# Minibinder variants against an antibiotic biosynthesis monooxygenase

The target is an antibiotic biosynthesis monooxygenase from Rhodobacterales.

Target sequence: MTAPVVRKWNATVARADLDDWVATYRGKMLDHVRKVDGFREVVFLAERDTDPCRVTALTTWDDMDAVIRFAGDTPAKAVIPDFMKPFFVAADPEASFHDVLLQEKMQ

Starting binder sequence: PPLEFQVAVDFFLLDVEELGLADAIRDDPELRREFELFLEYVRTGGEGAPVSFTAARIEALAERVRAAHRRQQ

The two are predicted to dock like this:
């Protein structure tokens, strides 16, 4: 009975910058994140209809050991290289951790 | 090297490229020497390298490089 762990991190991004933020993450960061052993998926969310908008990065990991392989011994601390920081109007300094209680995907 | 270490390496090198920090490194002999030692450690995976790097040491080097870059602005 091994449920994955979701690391939830929040920030605020100008709506006009959302596409560039996502493209930069995909083009420059994703390969480095996904090669961490135990990484499962990443989902970026943006709150609808606001500007600047609240965004959420959800990363799913096999367990907390996998999260620690990514984020280090203080795993809640935000892991943001400096070149990415200009995207954020505000960036939460800490993430939170969640058990997945239900996940259903339609084929 | 540990995957935490590798994330610190990768994100520092991305910052050097994306923020254009190469001149700050080149123009400070102490930073250039430390950066060259860092690159050697990464290339060898730590085997036989003259100096060891932890994620914390990489972050400290990154901050020194960024500070040097700001002074040149």
């Amino acid at each position: 009975m091994t449920a994955p762990v979701v690391r939830k991190w929040n920030a605020t991004v100008a709506r006009a910058d959302l596409d560039d933020w996502v493209a930069t993450y995909r083009g420059k960061m994703l390969d480095h994140v996904r090669k961490v052993d135990g990484f499962r998926e990443v989902v970026f969310l943006a709150e609808r209809d606001t500007d600047p908008c609240r965004v959420t990065a959800l990363t799913t990991w096999d367990d907390m050991d996998a999260v620690i392989r990514f984020a280090g011994d203080t795993p809640a601390k935000a892991v943001i290289p400096d070149f990415m920081k200009p995207f954020f109007v505000a960036a939460d300094p800490e993430a939170s951790f969640h058990d997945v209680l239900l996940q259903e995907k339609m084929q | 090297p540990p995957l935490e270490f590798q994330v610190a390496v990768d994100f520092f090198l991305l910052d050097v490229e994306e923020l254009g920090l190469a001149d700050a490194i080149r123009d400070d002999p102490e930073l250039r020497r430390e950066f060259e030692l860092f690159l050697e450690y990464v290339r060898t995976g730590g085997e036989g390298a003259p100096v060891s790097f932890t994620a914390a040491r990489i972050e400290a080097l990154a901050e020194r490089v960024r500070a040097a870059h700001r002074r040149q602005q």

All structures and effects on binding described here are computed predictions, and none has been measured in a laboratory.

## 1. Positions 14 and 18

Swapping L to I at position 14 and E to R at position 18 gives a variant that underperforms the starting design in silico. In the binder's first helix, L14 rests against target H32 and F83, while E18 touches F83 and forms a salt bridge with target K28. The variant cannot be placed reliably on the target. Arginine plausibly repels K28, although the branching of isoleucine may also matter.

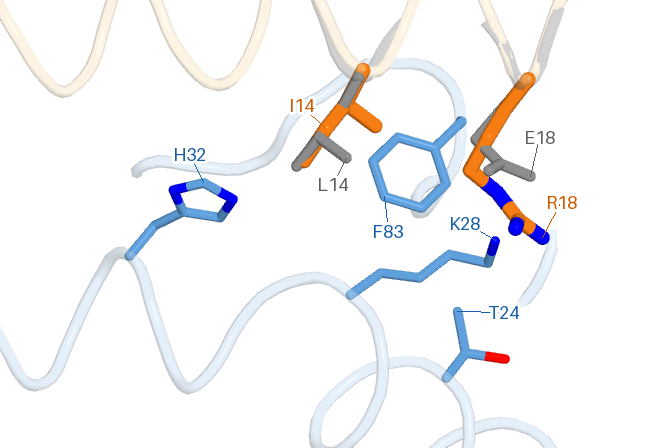
L to I at position 14 and E to R at position 18, overlaid on the earlier pose, with old side chains gray, new ones orange and target residues, including K28, H32 and F83, blue. Throughout, dashed lines are the polar contacts of just the one model drawn; the text goes by what most predictions agree on, which may be fewer bonds.

## 2. Positions 7 and 10

With V to Y at position 7 and D to T at position 10, the binder underperforms the starting design in silico. Originally, V7 lies against target F70, and D10 hydrogen-bonds to target H32 and pairs with target K35. The new binding geometry is uncertain. Threonine lacks the charge for a salt bridge, and tyrosine may be too large beside F70.

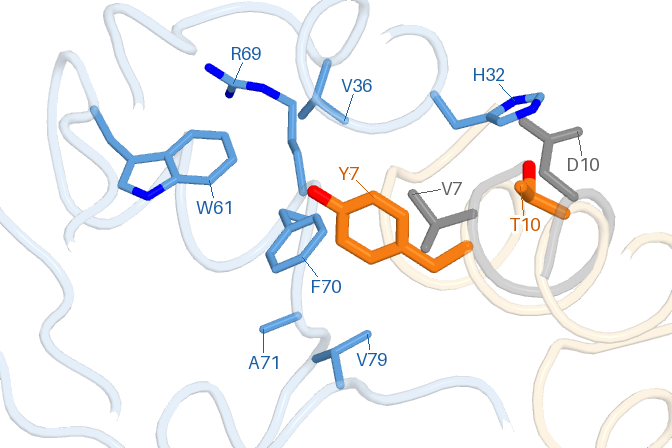
V to Y at position 7 and D to T at position 10, overlaid on the earlier pose near target H32 and F70.

## 3. Positions 4 and 5

The variant with E to Q at position 4 and F to N at position 5 far outperforms the starting design in silico and becomes the best design so far. Binder loop residue E4 makes a backbone hydrogen bond with target R69 and touches G72, but sits near the target's acidic D73. Q4 only grazes R69, and neither residue at position 5 holds a steady contact. No new contact explains the gain, which might reflect less charge repulsion or the removal of an unengaged hydrophobic ring.

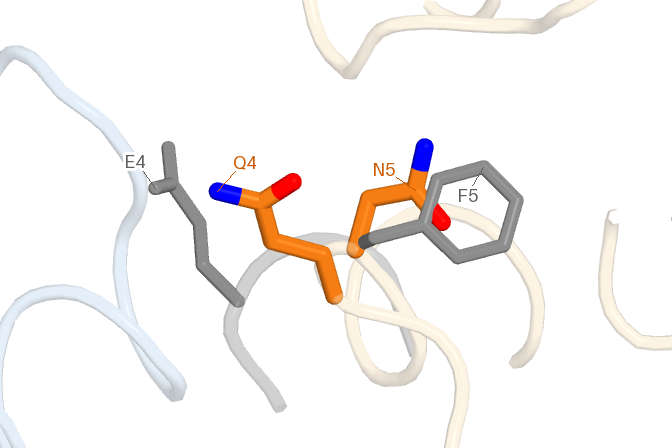
E to Q at position 4 and F to N at position 5, with the old binder overlaid on the new pose.

## 4. Positions 14 and 15

Combining L to G at position 14 with D to E at position 15 underperforms the best design so far by a wide margin in silico. Binder L14 contacts target F83, and binder D15 hydrogen-bonds to the backbone of target D82 and F83. No dependable pose emerges for the variant. Glycine probably sacrifices packing and helix stability, while the longer glutamate may overshoot those backbone groups.

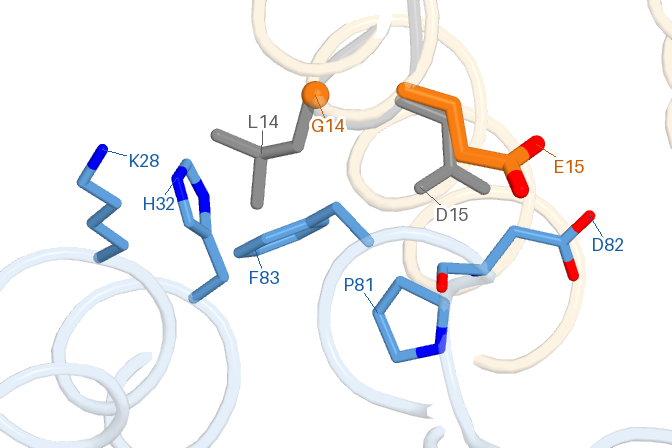
L to G at position 14 and D to E at position 15, overlaid on the earlier pose near target D82 and F83.

## 5. Positions 7, 10, 15 and 18

This variant carries V to F at position 7, D to L at position 10, D to E at position 15 and E to Q at position 18, and it heavily underperforms the best design so far in silico. The replaced residues engage target F70, H32 and K35, the D82–F83 backbone, and K28, respectively. Their successors' contacts are unresolved. Removing the acidic partners of both lysines is a likely cost, but no swap is isolated.

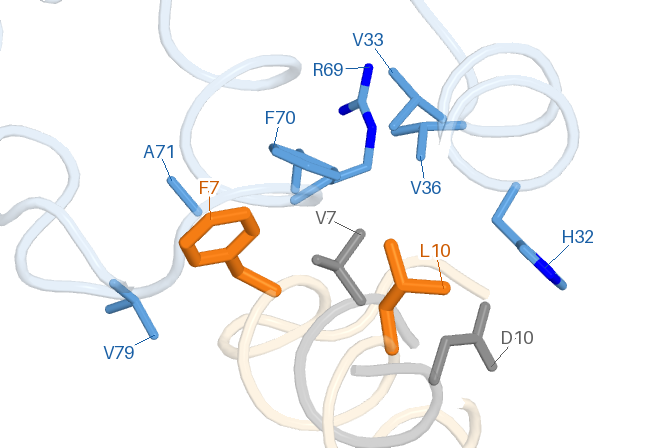
V to F at position 7 and D to L at position 10, near target H32 and F70.

## 6. Position 66

A single swap, R to L at position 66, outperforms the best design so far in silico and is carried forward. In the binder's fourth helix, R66 forms a salt bridge with target D82, whereas L66 simply packs against it. Binder E59 gains a salt bridge with target K77, and the charge of binder D15 no longer lies close to that of D82. These shifts appear to outweigh the lost ion pair.

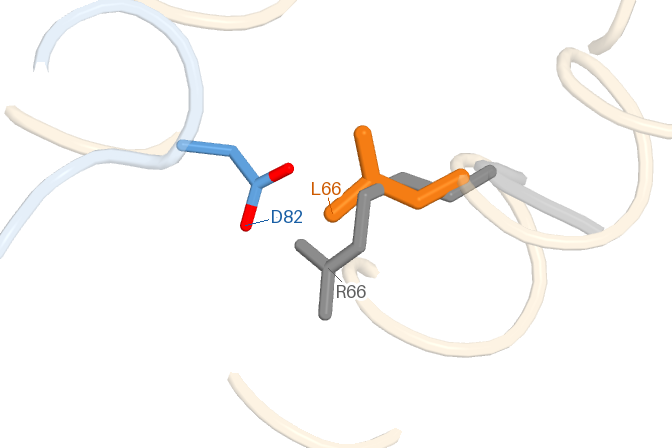
R to L at position 66, beside target D82.

## 7. Position 15

Changing D to L at position 15 makes the binder strongly underperform the best design so far in silico. D15 fits against target P81 and D82 and hydrogen-bonds to the D82–F83 backbone. A leucine side chain cannot make such bonds, and the variant has no reliable placement. Because this swap stands alone, it suggests that the aspartate is a polar anchor.

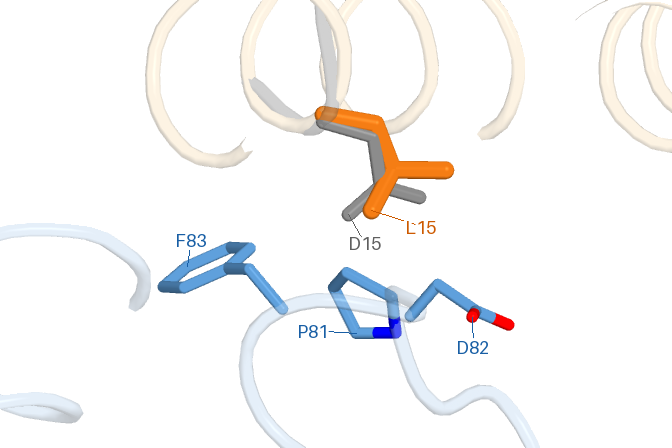
D to L at position 15, overlaid on the earlier pose near target P81, D82 and F83.

## 8. Positions 15, 19, 27 and 53

Together, D to E at position 15, L to N at position 19, D to N at position 27 and F to W at position 53 greatly underperform the best design so far in silico. Binder D27 and F53 have no lasting target contact, while D15 and L19 both meet target D82 and F83. The new pose is uncertain, but disturbance of that patch is the simplest explanation.

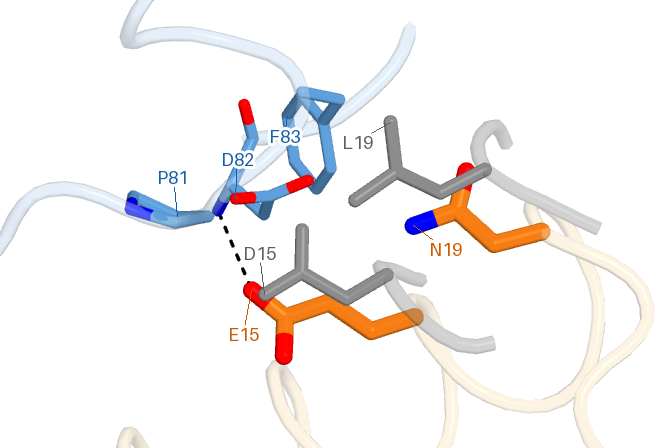
D to E at position 15 and L to N at position 19, near target P81, D82 and F83.

## 9. Positions 10 and 11

With D to H at position 10 and F to S at position 11, the variant sharply underperforms the best design so far in silico. Binder H10 still touches target H32 but lacks aspartate's hydrogen bond to it and the salt bridge to K35. Binder F11 covers target M29, V79 and P81, whereas serine reaches only P81. New contacts from binder V7 apparently fail to offset these polar and hydrophobic losses.

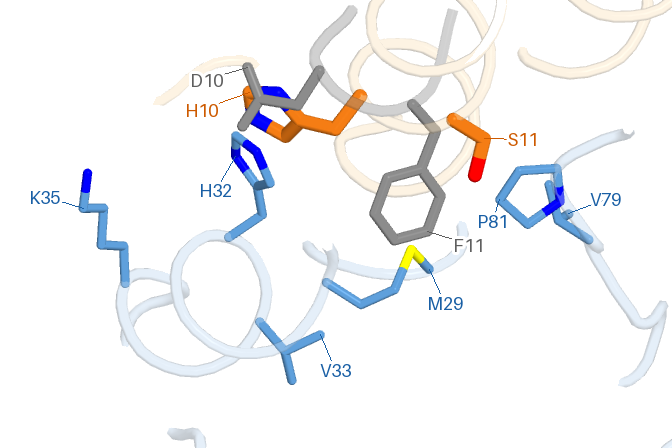
D to H at position 10 and F to S at position 11, near target M29, H32, K35, V79 and P81.

## 10. Positions 35 and 66

Pairing F to Y at position 35 with L to R at position 66 underperforms the best design so far in silico. Position 35, in the binder's third helix, has no steady target contact in either form. R66 restores the salt bridge with target D82, but the like charges of binder D15 and D82 are close again. This agrees with variant 6, although the tyrosine could contribute.

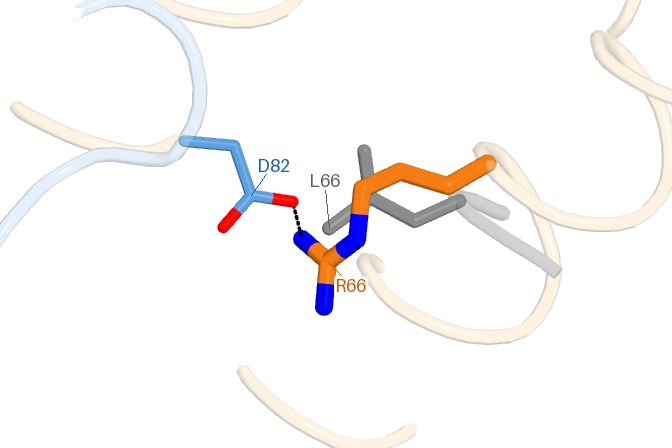
L to R at position 66, beside target D82.

## 11. Positions 3, 7, 8 and 55

The swaps are L to E at position 3, V to G at position 7, A to W at position 8 and A to N at position 55. The variant far outperforms the best design so far in silico, and all four are kept.

Binder L3, A8 and A55 have no steady contacts beforehand, and E3 only brushes target R69. W8, however, lies against target A71, K77 and V79 and hydrogen-bonds to the A71 backbone. From the fourth helix, N55 hydrogen-bonds with target A71, D73 and T74. G7 exchanges valine's packing against target F70 for a backbone hydrogen bond, and binder Q4 and N5 now engage target I68. Glycine may let the backbones approach while tryptophan and asparagine hold the adjacent target loop, but their contributions cannot be separated.

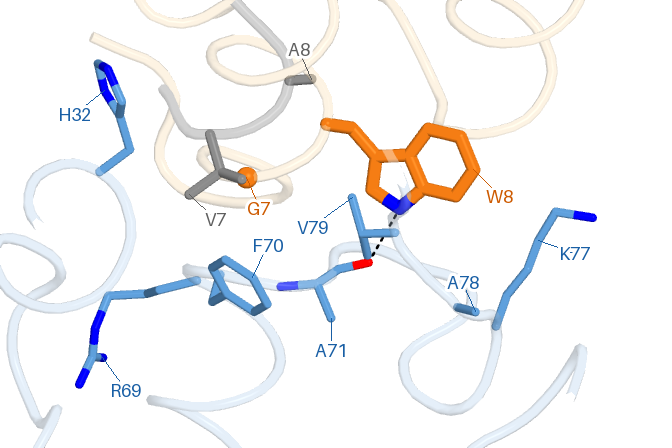
V to G at position 7 and A to W at position 8, near target F70, A71, K77 and V79.

## 12. Positions 7 and 10

Introducing G to L at position 7 and D to Q at position 10 yields a variant that badly underperforms the best design so far in silico. L7 keeps the backbone bond with target F70 and adds packing, yet binder Q4 and N5 lose hydrogen bonds and W8 loses its packing against target A71. Q10 still bonds to target H32 but forms no salt bridge with K35. Crowding by leucine, the missing charge or both may be responsible.

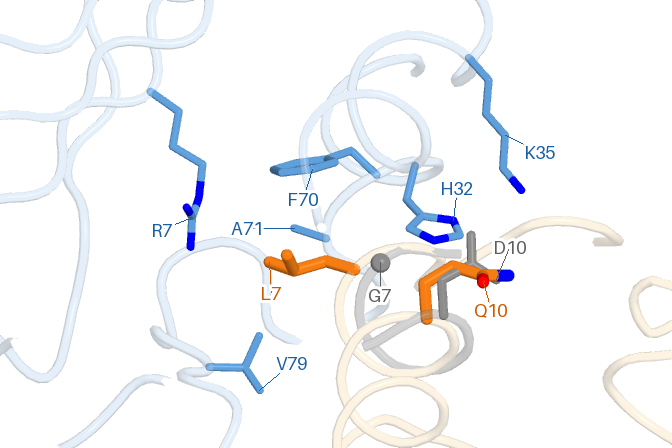
G to L at position 7 and D to Q at position 10, near target H32, K35 and F70.

## 13. Positions 4, 5, 10 and 66

A variant with Q to D at position 4, N to S at position 5, D to L at position 10 and L to K at position 66 greatly underperforms the best design so far in silico. Binder positions 4 and 5 trade hydrogen bonds with the backbone of target I68, R69 and D73 for glancing contacts. L10 retains only packing against target H32. K66 pairs with target D82, but, as with arginine, binder D15 sits near that same negative charge. The cost is probably shared.

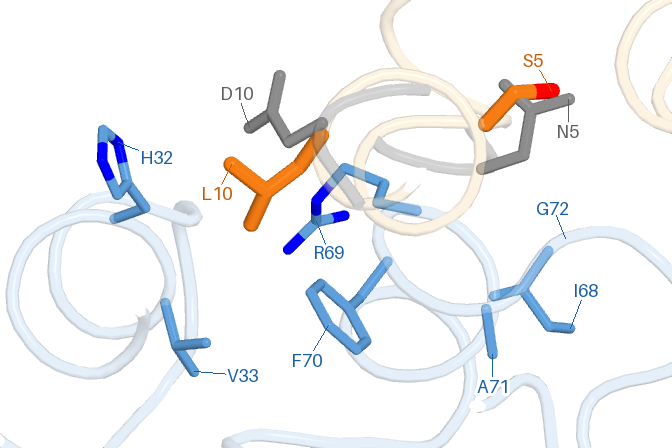
N to S at position 5 and D to L at position 10, near target H32, I68 and R69.

## 14. Positions 3, 18, 55 and 59

Here E to Q at position 3, E to R at position 18, N to Y at position 55 and E to K at position 59 underperform the best design so far by a large margin in silico. Position 3 remains peripheral. R18 puts a positive charge beside target K28, and K59 loses the salt bridge with target K77. Y55 touches K77 but abandons asparagine's hydrogen bonds, while binder W8 loses its hold on target A71 and K77. Both charge reversal and added bulk plausibly hurt.

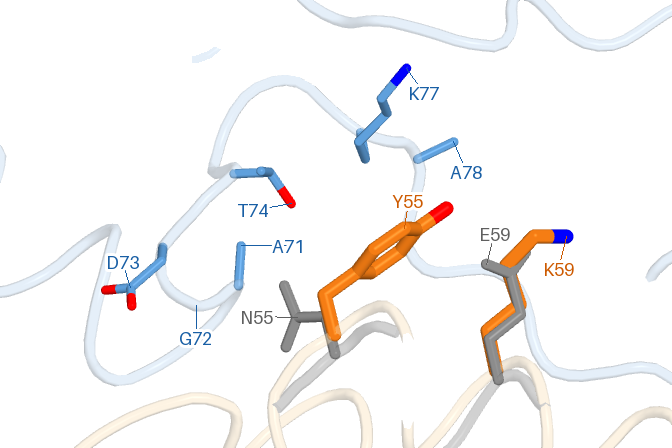
N to Y at position 55 and E to K at position 59, near target A71, D73, T74 and K77.

## 15. Position 6

Swapping Q to R at position 6 roughly matches the best design so far in silico and is not retained. Both residues bond through their backbone to target R69 and F70, which may explain the tolerance. Arginine approaches the like charge of target K35, and binder Q4 loses its bond to target D73, with little net effect.

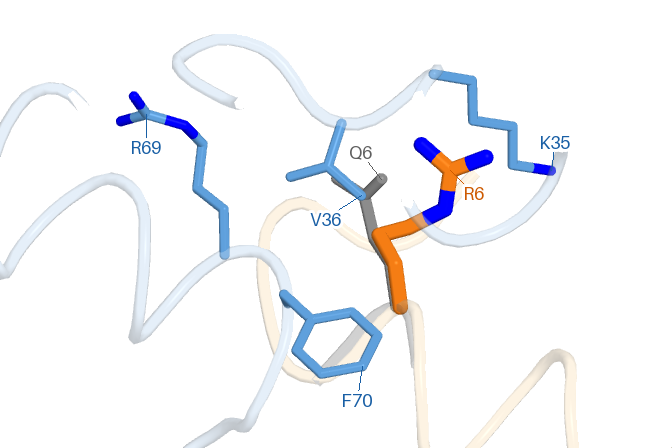
Q to R at position 6, near target K35, R69 and F70.

## 16. Positions 18 and 59

With E to M at position 18 and E to D at position 59, the binder strongly underperforms the best design so far in silico. The glutamates pair with target K28 and K77, respectively, and the variant lacks a trustworthy pose. Methionine cannot form a salt bridge, and aspartate may be too short to reach K77.

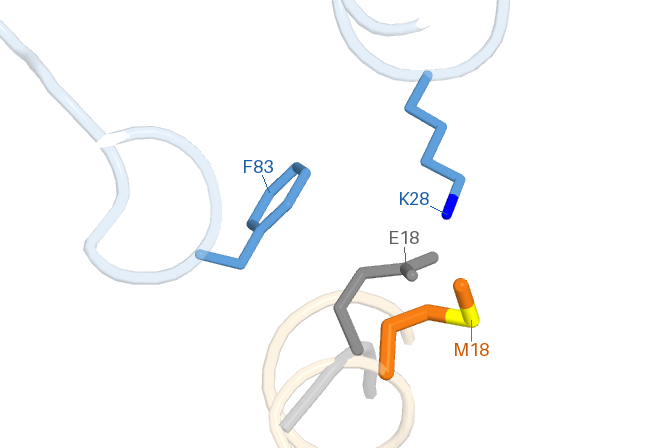
E to M at position 18, overlaid on the earlier pose near target K28 and F83.

## What the predictions favor

The best design overall is variant 11, which also carries the swaps of variants 3 and 6 and far outperforms the starting design in silico, with a confidently predicted interface.

Final binder sequence: PPEQNQGWVDFFLLDVEELGLADAIRDDPELRREFELFLEYVRTGGEGAPVSFTNARIEALAERVLAAHRRQQ

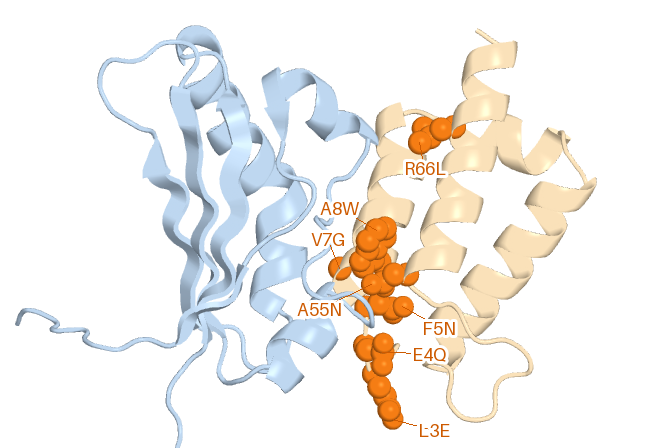
The final complex, with the target pale blue, the binder pale orange and side chains that differ from the start as orange spheres.

The predictions favor a first helix that mixes hydrophobic packing with well-placed acids. Binder F11 covers the target patch around M29, V79 and P81, while L14 and L19 meet target F83. Aspartate at position 15 suits the target's D82–F83 backbone: leucine alone fares much worse, as does every variant containing glutamate there. Binder D10, E18 and E59 pair with target K35, K28 and K77, respectively, although they are only tested alongside other swaps.

Along target residues 68 to 74, the favored binder offers backbone hydrogen bonds, with neutral polar residues at positions 4 and 5, glycine at 7, tryptophan at 8 and asparagine at 55. Position 6 accepts glutamine or arginine, and leucine is preferred to arginine at 66 despite the forgone salt bridge.

The predictions argue against bulk at positions 7 and 55, small residues at 11 and 14, loss of the acids facing the target's lysines, and a negative charge at position 4 near target D73.